# Substitutions in a nanobody designed against a DUF721 domain-containing protein

The target was a DUF721 domain-containing protein from the Patescibacteria group.

Target sequence: MQSISFFLDRFKKFSRPDIQIRESVSKAIKSEIGADVPEKDISVKEGVVYIKTHNSILKNELFLKKKNILDTIQNVCGIKNIRDIK

Starting nanobody, numbered sequentially like the target: QVQLQESGGGLVQAGGSLRLSCAASGTISNISAMGWYRQAPGKEREFVATILIDDFKNYADSVKGRFTISRDNAKNTVYLQMNSLKPEDTAVYYCAVFKRGNPLTAYWGQGTQVTVSS

Predicted complex (target, then binder):
Amino acid sequence: MQSISFFLDRFKKFSRPDIQIRESVSKAIKSEIGADVPEKDISVKEGVVYIKTHNSILKNELFLKKKNILDTIQNVCGIKNIRDIK
Amino acid sequence: QVQLQESGGGLVQAGGSLRLSCAASGTISNISAMGWYRQAPGKEREFVATILIDDFKNYADSVKGRFTISRDNAKNTVYLQMNSLKPEDTAVYYCAVFKRGNPLTAYWGQGTQVTVSS
Repeated sequence: MQSISFFLDRFKKFSRPDIQIRESVSKAIKSEIGADVPEKDISVKEGVVYIKTHNSILKNELFLKKKNILDTIQNVCGIKNIRDIK
Repeated sequence: QVQLQESGGGLVQAGGSLRLSCAASGTISNISAMGWYRQAPGKEREFVATILIDDFKNYADSVKGRFTISRDNAKNTVYLQMNSLKPEDTAVYYCAVFKRGNPLTAYWGQGTQVTVSS
């Protein structure tokens, strides 16, 4: 009973820290902007958060509030290894 | 103006438990989070736990599974239940309150000493 899914579990490239980071990023954005960005639209790579959205108003708010969102992630959520949001 | 009053610190044997409380008073309507930080002698103040206004909780890796943060919104009070205490947990524990839009500008309590003996 060998399962292909056991070997494809390396597809789980997000670990528990990545899941926690995405939840915290979603909460930080909600706190600072009031926008609901679901975790599925958030990815984290090498300390950089990427937000997938087609909403230009949200993109502009993310740019304008970037420092506050980063500060919330780092200081309020305790995630020190996030350095940027794109 | 927000005033913070911490309580529940003290001396406890390793493996023991303490419950910290922090009551906030004042007229702050933009509170986004409450939490706990600690500072051991000769070290920088470090994050322990926070609870956001929607009850989302964050913990430092060193305390996960041993510490639990909770809040009583009716009393504007945050709690830290500290179980399985270790000598490394010895520090002054500070309550913090954060405002929306100013995440670096926290209101801090005066701190409560927690000492864990071996």

All structures and binding changes described here were computed, not observed experimentally.

## 1. Threonine 50 to serine

Following substitution of threonine 50 to serine in CDR2, predicted binding improved greatly, making this mutant the running best. Like threonine, serine lay against target Val76 and hydrogen-bonded to its backbone, so local contacts did not explain the gain. Elsewhere, the binder's Leu104 backbone gained a hydrogen bond to target Asn68, while binder Asp54 stopped packing against target Lys27.

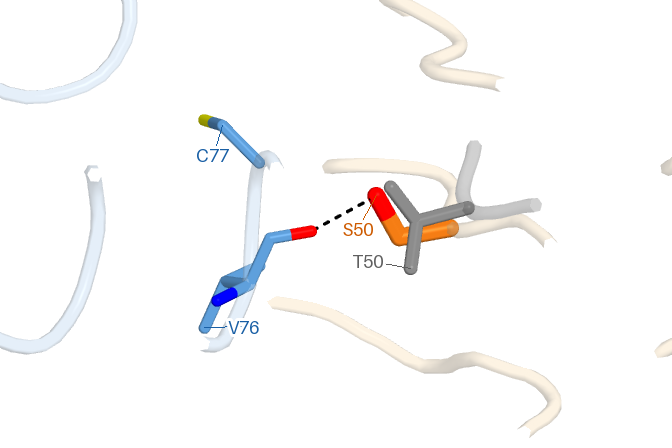
Threonine 50 to serine near target Val76 and Cys77, with the old side chain gray, the new orange and target residues blue. Each close-up shows one of several predicted models, with close polar atoms joined by dashes; the text follows the consensus of the predictions, so the two can differ.

## 2. Serine 50 to valine, leucine 104 to aspartate

Checked in silico, serine 50 to valine with leucine 104 to aspartate looked like a major downgrade. No reliable pose emerged. Valine removed the hydroxyl suited to bonding with target Val76, and aspartate put negative charge where CDR3 had touched target Asp71; either could have been responsible.

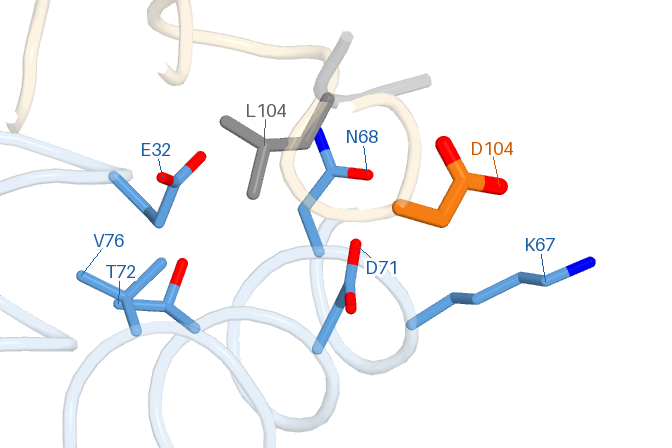
Leucine 104 to aspartate, overlaid on the earlier pose near target Asn68 and Asp71.

## 3. Alanine 33 to glutamate, serine 50 to tryptophan

For alanine 33 to glutamate with serine 50 to tryptophan, predicted affinity fell far below the running best. The binder could not be placed with confidence. Both small residues had bordered target Val76, Ala33 of CDR1 only marginally, suggesting little room for larger ones.

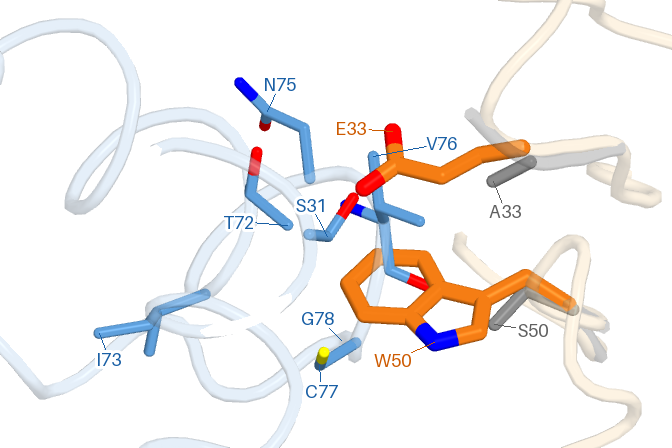
Alanine 33 to glutamate and serine 50 to tryptophan, overlaid on the earlier pose around target Val76.

## 4. Asparagine 58 to isoleucine

In this binder, asparagine 58 to isoleucine reduced predicted binding. This CDR2 position still touched target Cys77 but lost its hydrogen bond to target Ser24, which a hydrocarbon side chain cannot form. Binder Ser50 also lost packing against target Val76, and new contact between binder Phe98 and target Asn75 apparently did not compensate.

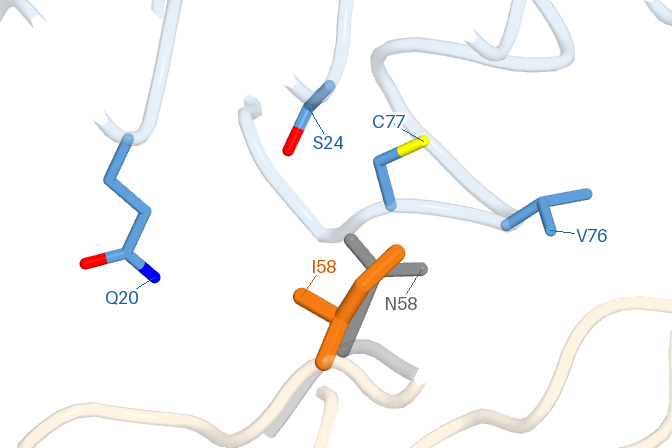
Asparagine 58 to isoleucine near target Ser24 and Cys77.

## 5. Phenylalanine 56 to leucine, glycine 101 to glutamate

Following phenylalanine 56 to leucine and glycine 101 to glutamate, modelled binding was severely impaired, with no dependable pose. The CDR2 ring had covered target Glu23, Ser24 and Lys27, while the CDR3 glycine backbone had bonded to target Asn68. Either reduced packing area or lost loop flexibility may have mattered.

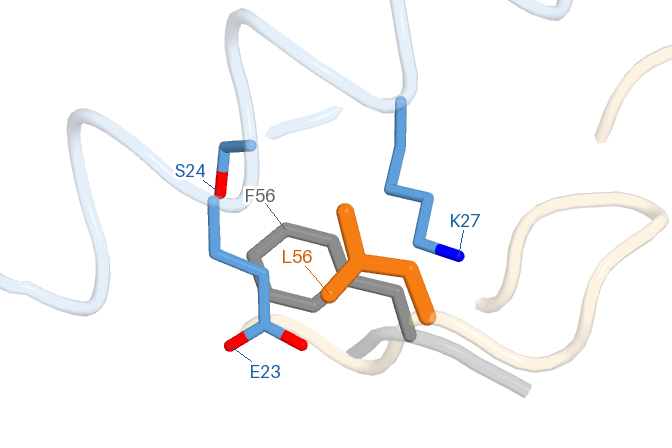
Phenylalanine 56 to leucine near target Glu23, Ser24 and Lys27.

## 6. Serine 50 to asparagine, asparagine 58 to arginine

Assessed computationally, serine 50 to asparagine with asparagine 58 to arginine appeared much worse, and its placement was uncertain. Both replacements were polar but longer, and may not have matched the geometry of the hydrogen bonds to target Val76 and Ser24.

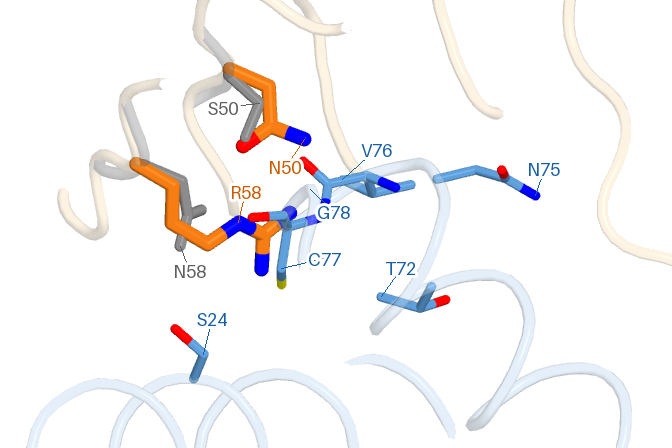
Serine 50 to asparagine and asparagine 58 to arginine, overlaid on the earlier pose near target Ser24 and Val76.

## 7. Alanine 33 to isoleucine, phenylalanine 98 to leucine

With alanine 33 to isoleucine and phenylalanine 98 to leucine, computed affinity declined steeply from the running best. No convincing complex formed in the model. Phe98 in CDR3 had rested on target Val76, which binder Ala33 only grazed. Both sites stayed hydrophobic, suggesting that shape also mattered.

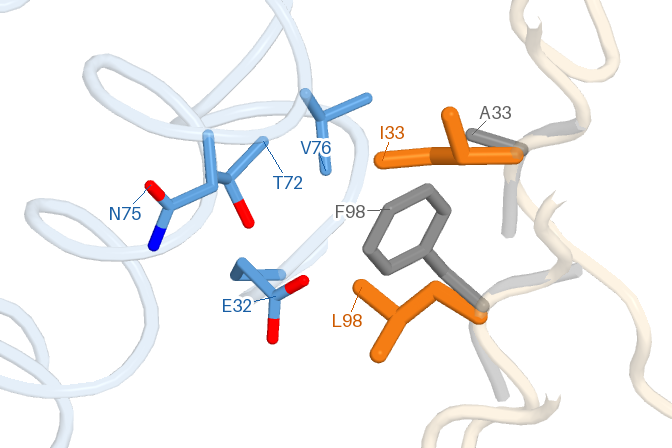
Alanine 33 to isoleucine and phenylalanine 98 to leucine, overlaid on the earlier pose near target Thr72 and Val76.

## 8. Serine 32 to tryptophan, arginine 100 to tyrosine

In this binder, serine 32 to tryptophan with arginine 100 to tyrosine strongly boosted predicted binding, and both were carried forward. Serine in CDR1 had scarcely reached the target, whereas tryptophan's broad ring spanned target Lys27, Ser31, Thr72 and Val76. Tyrosine in CDR3 kept arginine's packing against target Ser31, but lost the bond to that residue's backbone and the contact with target Glu32.

Binder Phe56, Lys57 and Asn58 also engaged target Gln20. Together, the gains apparently outweighed the loss of CDR3 backbone bonds to target Asn68 and of binder Ser50 packing against target Val76.

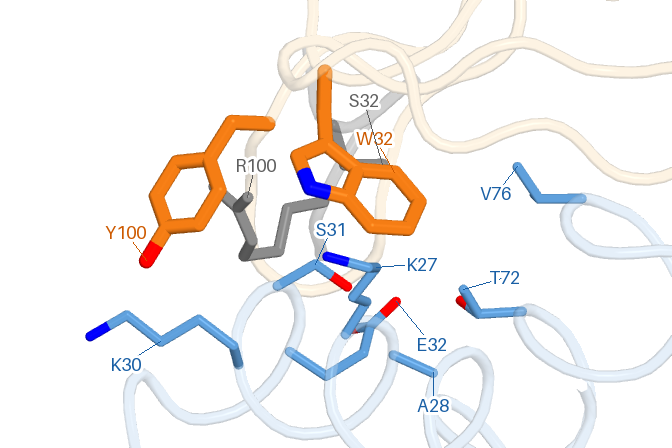
Serine 32 to tryptophan and arginine 100 to tyrosine near target Lys27, Ser31, Thr72 and Val76.

## 9. Serine 50 to phenylalanine, asparagine 58 to methionine

After serine 50 to phenylalanine and asparagine 58 to methionine, the complex showed much weaker predicted binding and no trustworthy pose. Serine had hydrogen-bonded to the target's Val76 backbone, and asparagine to its Gln20, Ser24 and Cys77 backbone. Larger, nonpolar side chains probably disrupted this network.

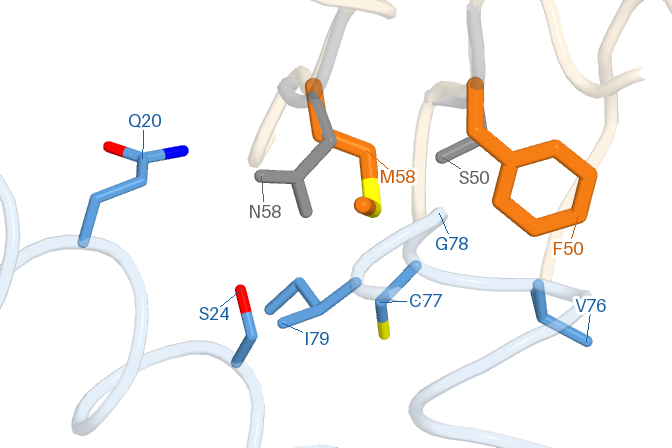
Serine 50 to phenylalanine and asparagine 58 to methionine, overlaid on the earlier pose near target Gln20, Ser24, Val76 and Cys77.

## 10. Proline 103 to leucine

Tested in silico, proline 103 to leucine looked like a downgrade. Proline had sat against target Asn68, which leucine merely brushed. The rigid proline ring may have helped hold CDR3 against this helix.

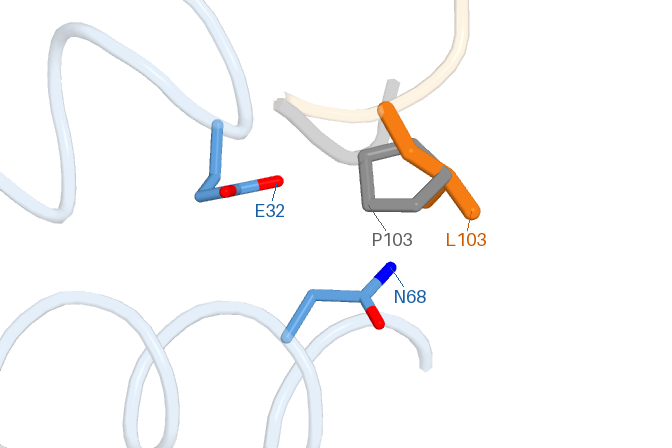
Proline 103 to leucine near target Glu32 and Asn68.

## 11. Tyrosine 100 to histidine, leucine 104 to glutamate

For tyrosine 100 to histidine with leucine 104 to glutamate, expected affinity dropped below the running best. Histidine retained contact with target Ser31, and both it and binder Trp32 gained hydrogen bonds there, although Trp32 lost packing against target Lys27. Glutamate exchanged leucine's contact with target Thr72 for a salt bridge to target Lys67, but lay near the negative target Asp71. Repulsion and lost packing may have outweighed the new bonds.

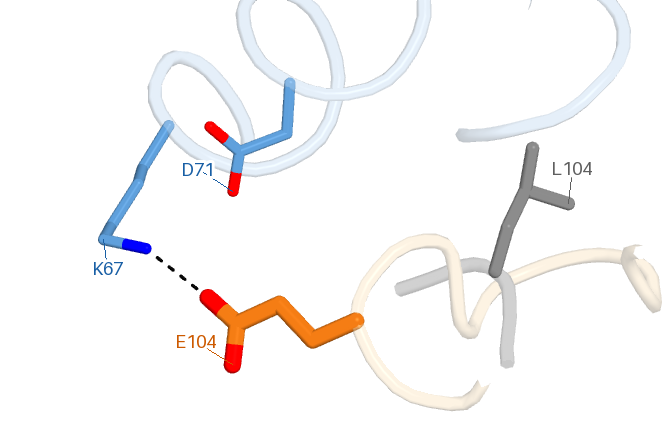
Leucine 104 to glutamate near target Lys67 and Asp71, with the old binder overlaid on the new pose.

## 12. Alanine 33 to asparagine, aspartate 54 to lysine

Here, alanine 33 to asparagine with aspartate 54 to lysine sharply reduced modelled binding and left the pose unresolved. Asp54 in CDR2 had formed a salt bridge with target Lys27, so reversing its charge plausibly caused repulsion. Asparagine may also have crowded target Val76.

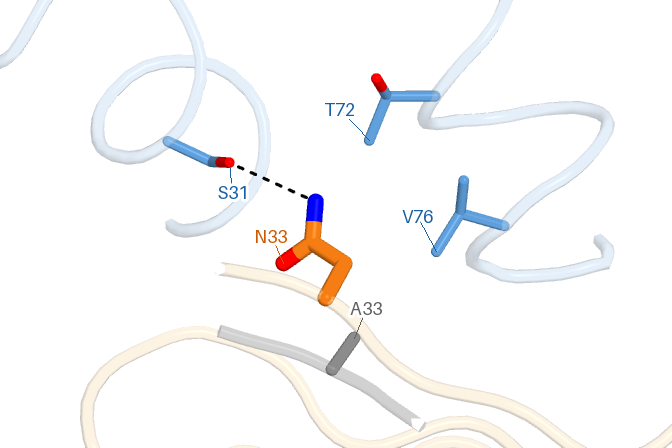
Alanine 33 to asparagine near target Ser31, Thr72 and Val76.

## 13. Tryptophan 32 to serine

Following reversion of tryptophan 32 to serine, predicted binding was greatly impaired. The ring's broad contact shrank to a glancing one with target Ser31, and binder Pro103 and Leu104 lost their packing against target Asn68 and Thr72. Because binder Tyr100 remained, this mutant isolated tryptophan as a major contributor.

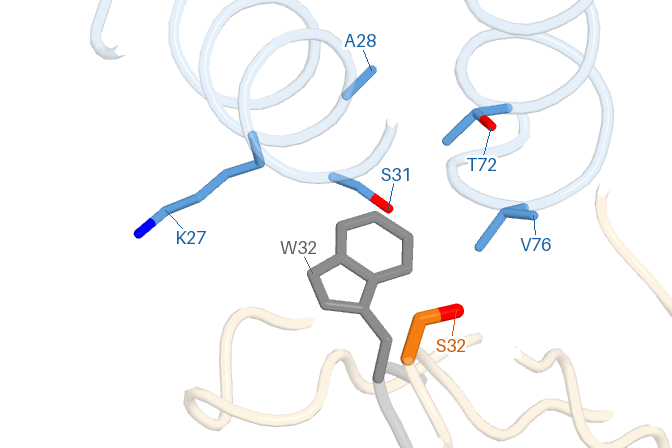
Tryptophan 32 to serine near target Lys27, Ser31, Thr72 and Val76.

## 14. Leucine 104 to proline

Evaluated computationally, leucine 104 to proline appeared to be a large step down. Leucine had leaned on target Thr72, whereas proline only skimmed target Glu32. Binder Trp32 and Pro103 also lost packing against target Lys27 and Asn68, suggesting that proline's restricted backbone disturbed the surrounding fit.

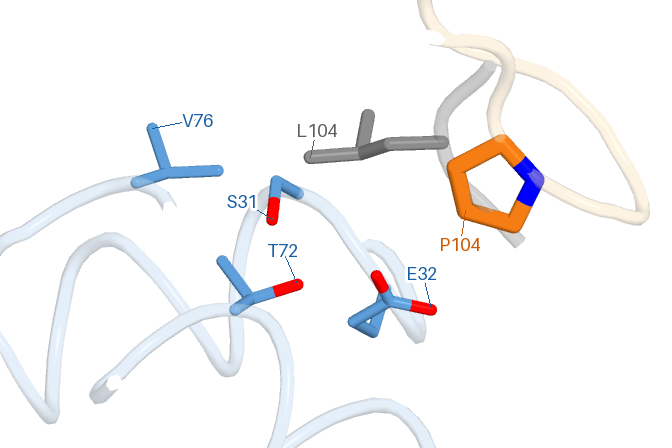
Leucine 104 to proline near target Glu32 and Thr72.

## 15. Lysine 57 to serine, asparagine 58 to valine

With lysine 57 to serine and asparagine 58 to valine, predicted affinity lay far below the running best. Position 57 lost its backbone bond to target Gln20 and made no stable contact. Valine replaced asparagine's bonds to target Gln20, Ser24 and Cys77 with faint contacts. This was consistent with a need for the amide, although the two effects were not separated.

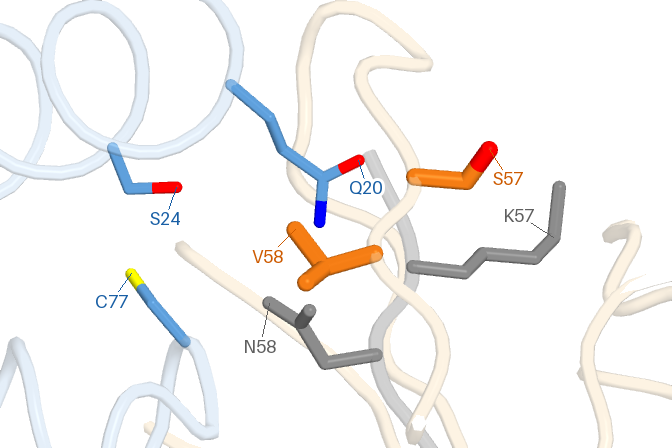
Lysine 57 to serine and asparagine 58 to valine near target Gln20, Ser24 and Cys77.

## 16. Phenylalanine 56 to aspartate

In this binder, phenylalanine 56 to aspartate greatly reduced computed binding. The ring had lain across target Gln20, Glu23, Ser24 and Lys27; the mutant adopted a different pose, with aspartate salt-bridged to target Lys80. A short, acidic side chain probably suited the original surface poorly.

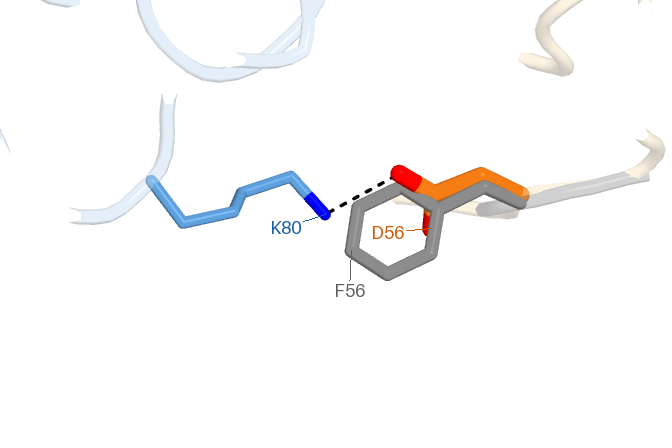
Phenylalanine 56 to aspartate near target Lys80, with the old binder overlaid on the new pose.

## Final design and target preferences

Mutant 8 was the best overall, with far better predicted binding than the start and a confidently modelled interface. It carried serine 32 to tryptophan, threonine 50 to serine and arginine 100 to tyrosine.

Final sequence: QVQLQESGGGLVQAGGSLRLSCAASGTISNIWAMGWYRQAPGKEREFVASILIDDFKNYADSVKGRFTISRDNAKNTVYLQMNSLKPEDTAVYYCAVFKYGNPLTAYWGQGTQVTVSS

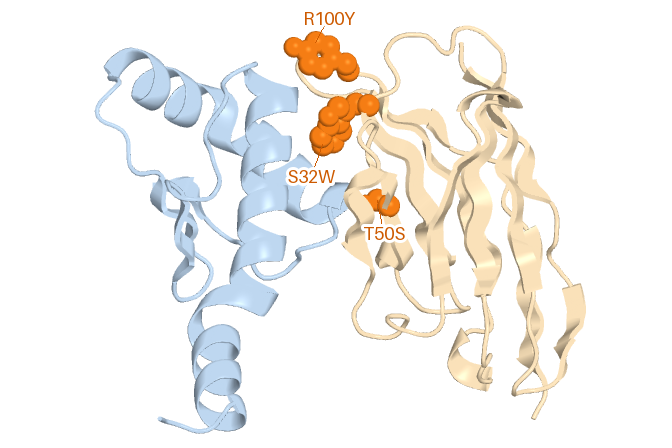
The final complex, with the target pale blue, the binder pale orange and substituted side chains as orange spheres.

The predictions favored large aromatic side chains against the target's helices: binder Trp32 across target Lys27, Ser31, Thr72 and Val76, and binder Phe56 along target Gln20 to Lys27. They also favored compact hydrogen-bonding residues, with binder Ser50 at the target's Val76 backbone and binder Asn58 among its Gln20, Ser24 and Cys77. In CDR3, rigid Pro103 and hydrophobic Leu104 were preferred.

Support for the binder's small Ala33, acidic Asp54, flexible Gly101 and aromatic Phe98 and Tyr100 came only from paired substitutions. Framework Tyr37 and Phe47 contacted the target but were never varied. The predictions disfavored mutants that enlarged positions 33 or 50, replaced Asn58, removed the rings at 32 or 56, or placed an acid or proline at 104, even where a new salt bridge formed.